The target is an acylphosphatase from Prolixibacteraceae, a small enzyme that hydrolyzes acyl phosphates. The site spans two of its helices and the neighboring loops and strands, and the binder is a 71-residue minibinder with an N-terminal loop and two helices.

Target sequence: MVQYEIRVTGRVQGVGFRYYVQQQAKLLNVTGWVRNTVDGGVMVLAQGPEPAVKTLVDYLWVGPPLSLVKSVHHTELHVIESYTHFEVR

Starting binder: NDEDDDAGNDPKSRFIDRREMEFERGMMPKFQALVASMAGKSEEERRATLREFARVQGAEFRRRLAEALRR

Nothing here has been assayed: the structures and all effects on binding are model predictions. Each candidate is made from the best design so far, which I call the parent sequence, and mutations always refer to the binder.

The first candidate is R47P/F53V, both in helix 2, where R47 rests on target W61 and F53 on target V62. Predicted association is strongly disfavored relative to the parent sequence, which stays. The model cannot place this binder reliably, so there are no new contacts to read. Proline probably disrupts the helix and valine removes hydrophobic bulk, but their effects can't be separated.

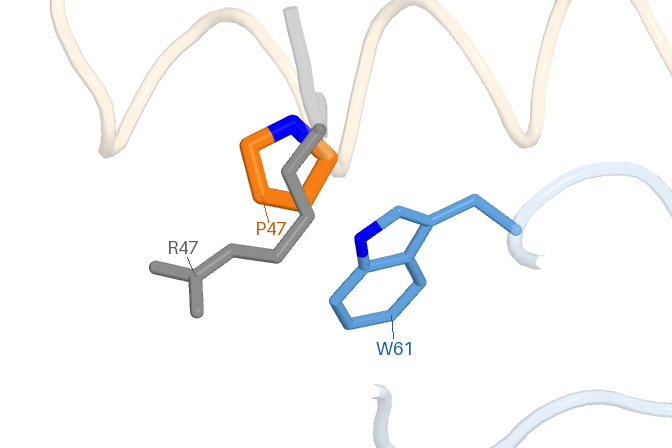
R47P beside target W61, with the old side chain in gray, the new one in orange and the target in blue. In every panel, a dashed line is a polar contact in that particular model; the description keeps to bonds found in a majority of the models.

Next is D6Y/E20A. Binder D6, in the loop, has no stable partner, while E20 in helix 1 lies against target P65 and L66. Predicted affinity improves greatly, and this becomes the parent sequence. Y6 contacts target V15, G16 and L66, and A20 keeps L66. Binder D5 gains backbone hydrogen bonds with target V15 and G16, and binder D2 reaches target Y19. Anchoring the loop and removing a charge from a nonpolar patch could both contribute.

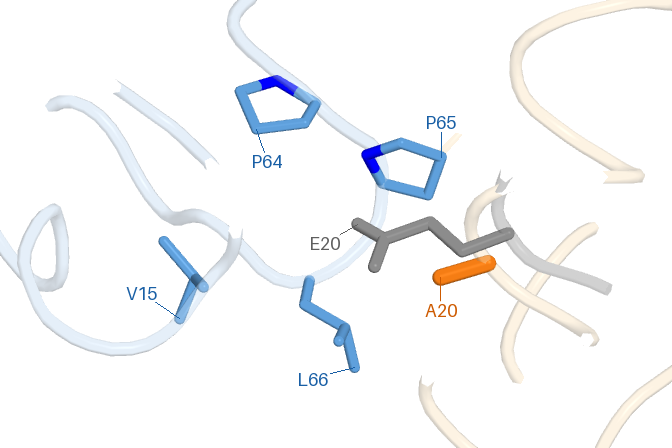
E20A with target V15, P64, P65 and L66.

R51Q/F61Y changes helix 2. R51 touches target W61 and hydrogen bonds to the backbone of target K70, while F61 covers target P65 and L66. The variant is predicted to be a much weaker binder than the parent sequence and is dropped. Both new residues keep their packing, but the pose shifts, and the K70 bond and binder D5's backbone bonds disappear. The tyrosine hydroxyl may suit that nonpolar patch poorly, though neither mutation is isolated.

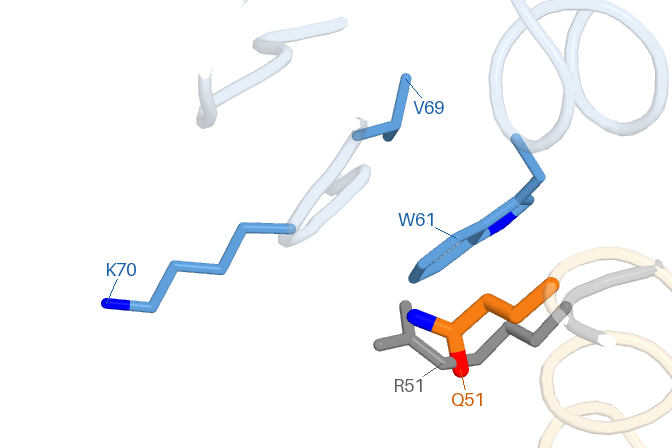
R51Q with target W61, V69 and K70.

In D2W/E24W, the outgoing loop aspartate touches target Y19, and the helix 1 glutamate touches target Y20 and P65. Modelled association is on par with the parent sequence, which is kept. W2 stays on Y19, while W24 spreads across target Y19, Y20, Q23, P64 and P65. The wider footprint brings no evident benefit, and the contacts don't say why.

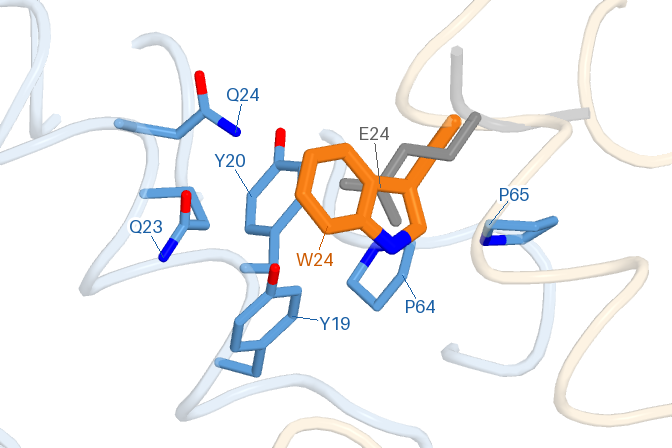
E24W among target Y19, Y20, Q23, Q24, P64 and P65.

E43S replaces a helix 2 glutamate that hydrogen bonds to target H74. Computed affinity worsens, so E43 stays. Serine makes no lasting target contact, and binder Y6 also slips off target L66. The likely reason is that serine is too short to reach the histidine.

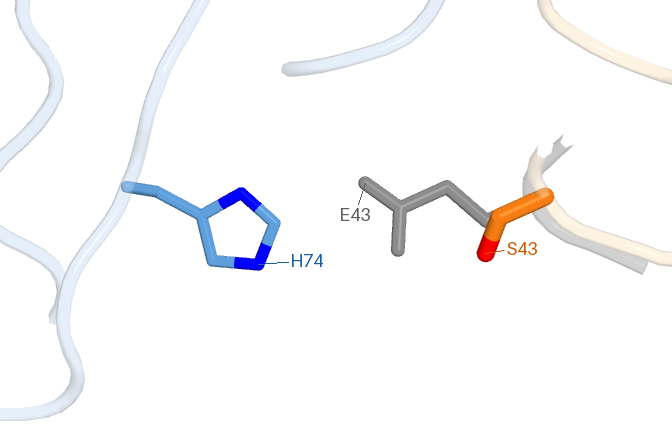
E43S beside target H74.

L50M/F61V alters two hydrophobic residues in helix 2: L50 sits against target D58, W61 and V62, and F61 against target P65 and L66. This candidate is predicted to bind far more weakly than the parent sequence and is set aside. M50 loses W61, V61 loses L66, and binder Y6 and I16 come off L66 too. I suspect valine is too small to support that cluster, although methionine may share the blame.

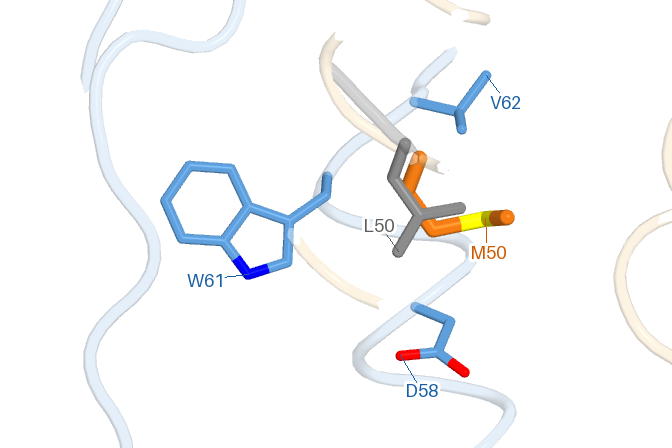
L50M with target D58, W61 and V62.

Y6M/L50Y replaces the same leucine along with the loop tyrosine lying on target V15, G16 and L66. Predicted association matches that of the parent sequence, so neither mutation is kept. M6 has no settled contact, while Y50 hydrogen bonds to target D58 and still touches target W61. A loss in the loop might be offset by the new bond, or both changes might matter little.

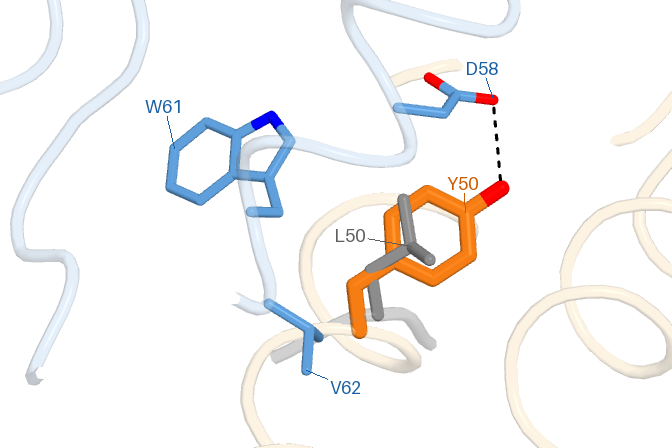
L50Y with target D58, W61 and V62.

D2P puts proline at the loop position touching target Y19. Expected affinity is maintained, and the parent sequence stands. Proline touches Y19 as well, suggesting that this contact needs no negative charge.

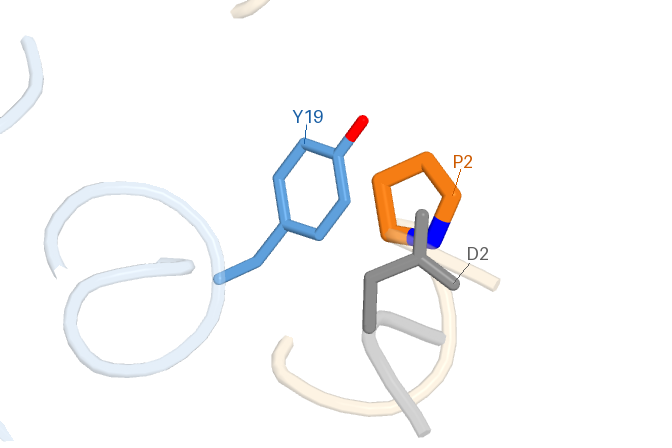
D2P beside target Y19.

M27Q swaps a helix 1 methionine resting on target V62 for a polar residue of similar length. The variant is modelled as neither stronger nor weaker, and M27 stays. Q27 has no persistent contact and binder D2 leaves target Y19, while binder A20 picks up target P65. Other binder residues also cover V62, which may make the methionine dispensable.

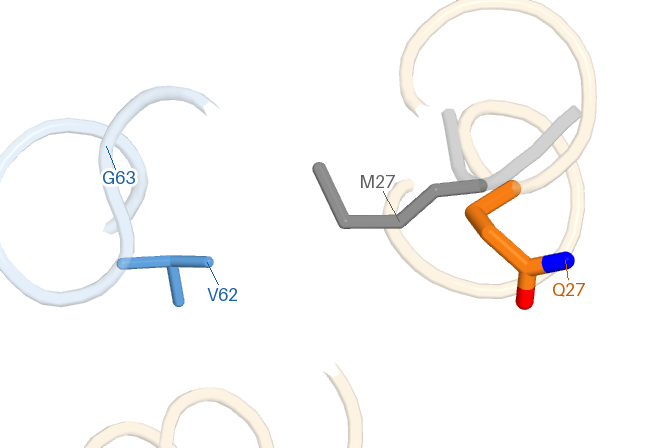
M27Q with target V62 and G63.

Y6E/E24Q changes the loop tyrosine on target V15, G16 and L66 and the helix 1 glutamate on target Y20 and P65. Predicted association is disfavored relative to the parent sequence, and the pair is discarded. Q24 keeps the same partners, but E6 finds none, and binder D5 loses its backbone bonds to V15 and G16. That points toward position 6, where a charge may be harder to accommodate than the earlier nonpolar methionine.

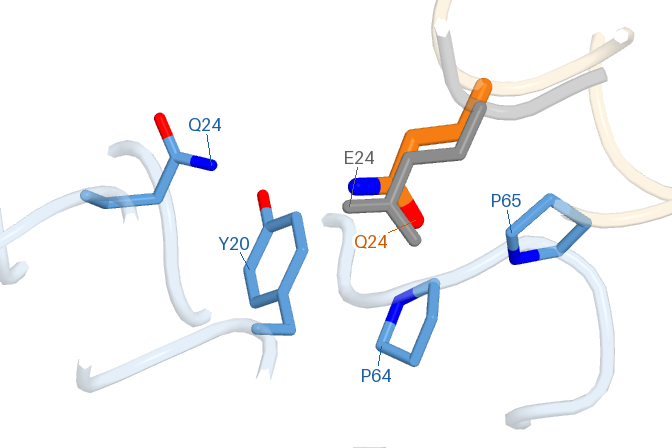
E24Q with target Y20, Q24, P64 and P65.

D17A/G58K involves both helices: D17 only grazes target L66, and G58 has no regular partner. Computed affinity improves, and both mutations enter the parent sequence. A17 makes no stable contact, but K58 lies along target P65 and S67, hydrogen bonding to the backbones of target V62 and S67 and to the S67 side chain. Lysine's reach and donor group plausibly suit the exposed oxygens there, though alanine could also help by stabilizing helix 1.

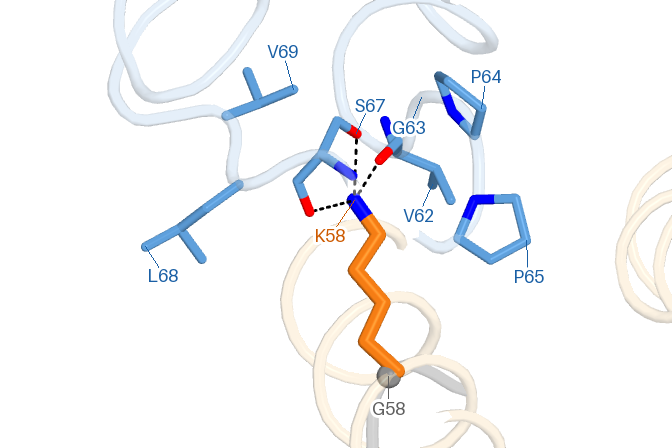
G58K with target V62, G63, P64, P65, S67, L68 and V69.

F61G removes the helix 2 ring that covers target P65 and L66. The result is predicted to be a far weaker binder, so F61 is retained. Glycine makes no steady contact, and losses extend elsewhere, including binder I16 on target L66 and binder R51 on target W61. This single mutation shows that the position matters, probably through hydrophobic packing, although glycine may loosen the helix too.

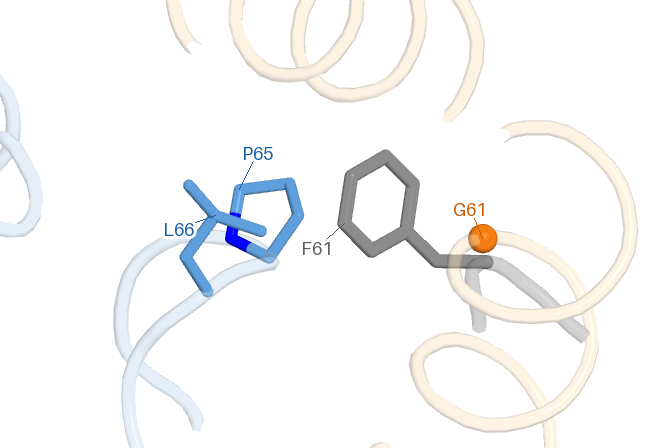
F61G with target P65 and L66.

In A7N/L50E, the loop alanine touches target G14 and shares a backbone hydrogen bond with it, while the leucine contacts target D58, W61 and V62. Modelled association is level with the parent sequence, which carries on unchanged. N7 preserves both G14 interactions. E50 leaves V62 and puts a like charge near D58, but binder R47 forms a salt bridge with that aspartate, which may compensate.

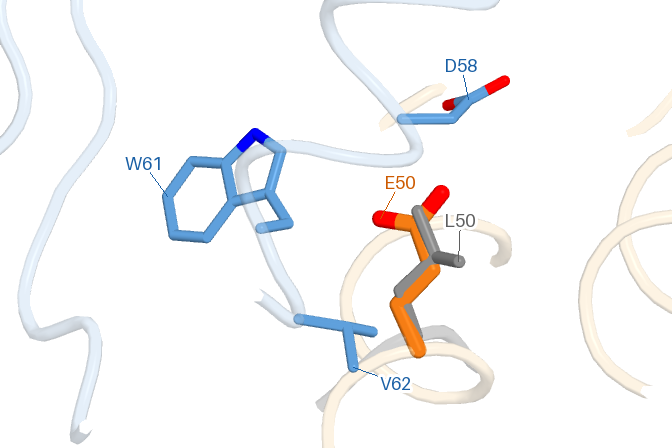
L50E with target D58, W61 and V62.

F31L changes a helix 1 phenylalanine set against target Y59 and V62. Predicted affinity improves, making this the parent sequence. Leucine keeps both partners, while binder M28 gains target Y20 and Q24, and binder V35 gains target D58. The smaller side chain seems to let the helix settle more closely against the target.

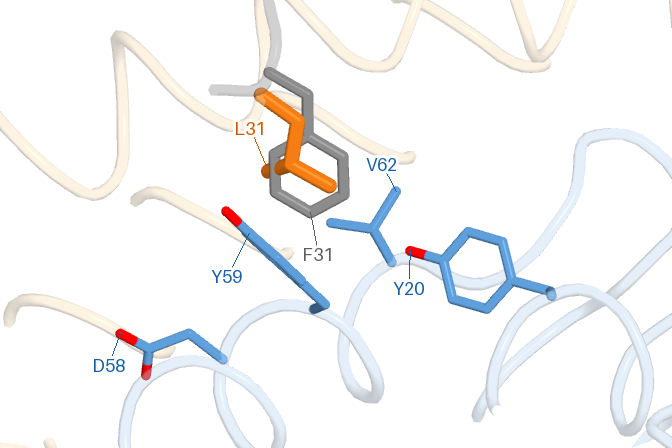
F31L with target Y20, D58, Y59 and V62.

D2T/R46A replaces the loop aspartate on target Y19 and the helix 2 arginine that forms a salt bridge with target D58. The candidate is expected to bind about as well as the parent sequence and isn't adopted. T2 keeps Y19, while A46 loses touch with the target. The salt bridge may be worth little because water competes for both charges.

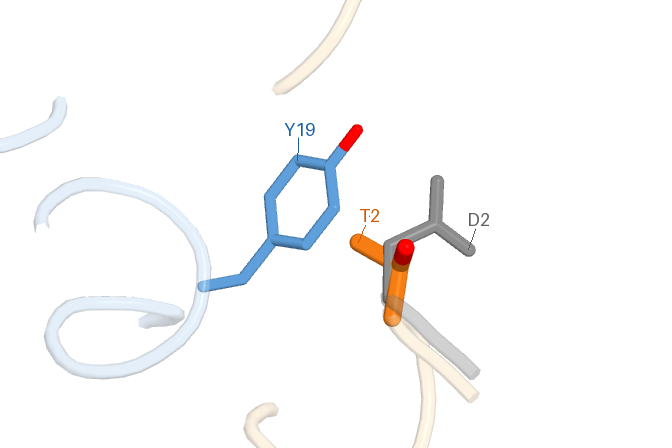
D2T beside target Y19.

D2V/R51M changes that loop aspartate again, plus the helix 2 arginine that touches target W61 and bonds to the target K70 backbone. Computed association is on par with the parent sequence, which stays. V2 holds target Y19, and M51 holds W61 without the hydrogen bond. That bond therefore looks optional, which casts more suspicion on F61Y in the earlier R51Q/F61Y pair.

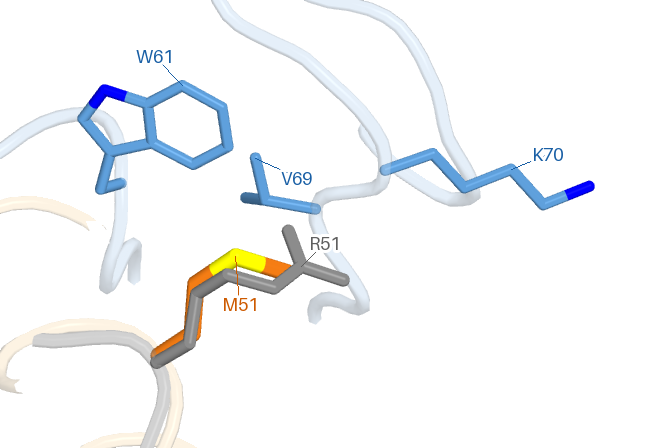
R51M with target W61, V69 and K70.

A54G removes a helix 2 methyl group that meets target V62. Predicted affinity is maintained, and A54 remains. Glycine only brushes V62, so this small contact apparently contributes little.

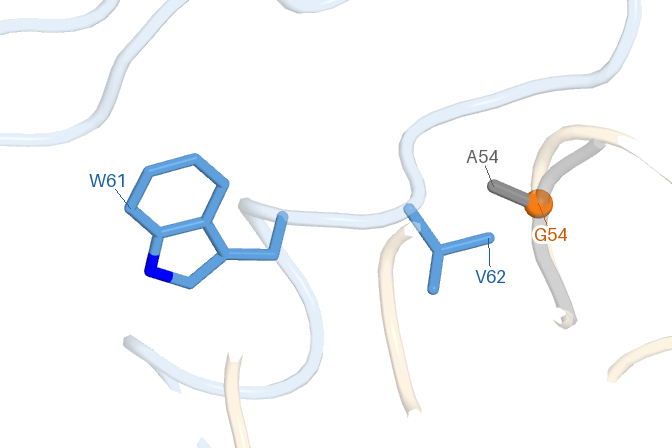
A54G with target W61 and V62.

L31V/Q32R alters neighbors in helix 1, both touching target Y59, with L31 also on target V62. The variant is modelled as neither stronger nor weaker than the parent sequence and isn't carried forward. Those contacts persist and R32 adds a hydrogen bond to target Q24, but binder L50 leaves target W61 and binder F53 leaves V62. The gain and losses may cancel.

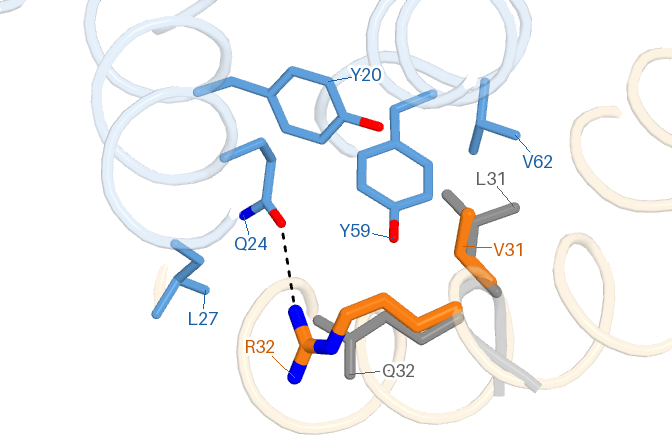
L31V/Q32R with target Y20, Q24, L27, Y59 and V62.

The best design overall carries D6Y/D17A/E20A/F31L/G58K and is predicted to bind far better than the starting binder, with a confidently modelled interface.

Final binder: NDEDDYAGNDPKSRFIARRAMEFERGMMPKLQALVASMAGKSEEERRATLREFARVQKAEFRRRLAEALRR

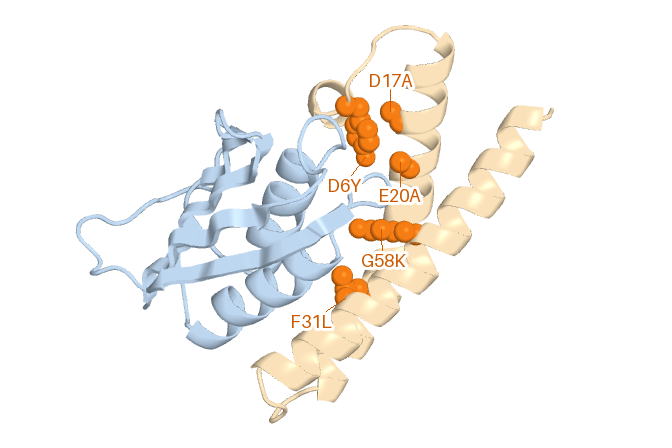
The whole final complex, with the target in pale blue, the binder in pale orange and the side chains that differ from the start as orange spheres.

For this target, the predictions favor nonpolar cover over its P65 and L66. Binder F61 is the clearest requirement, since every candidate replacing it fares far worse, and it is accompanied there by Y6, I16, A20 and F23. Against target Y59 and V62, they prefer leucine to phenylalanine at binder position 31. They also favor long polar side chains where there are partners to reach: binder E43 for target H74, and probably K58, introduced only alongside D17A, for the backbone around target S67. The favored binder loop pairs its backbone with target G14 through G16, using D5 and A7 on either side of a large, uncharged residue.

Binder positions 2, 24, 27, 46, 50, 51 and 54 look more forgiving, though several are varied only in pairs, and extra contacts alone don't guarantee better predicted binding. The predictions argue against removing the ring at binder position 61 or shortening E43 and, less cleanly, against acidic residues at 6 and 20, a hydroxyl on the F61 ring, or proline within helix 2.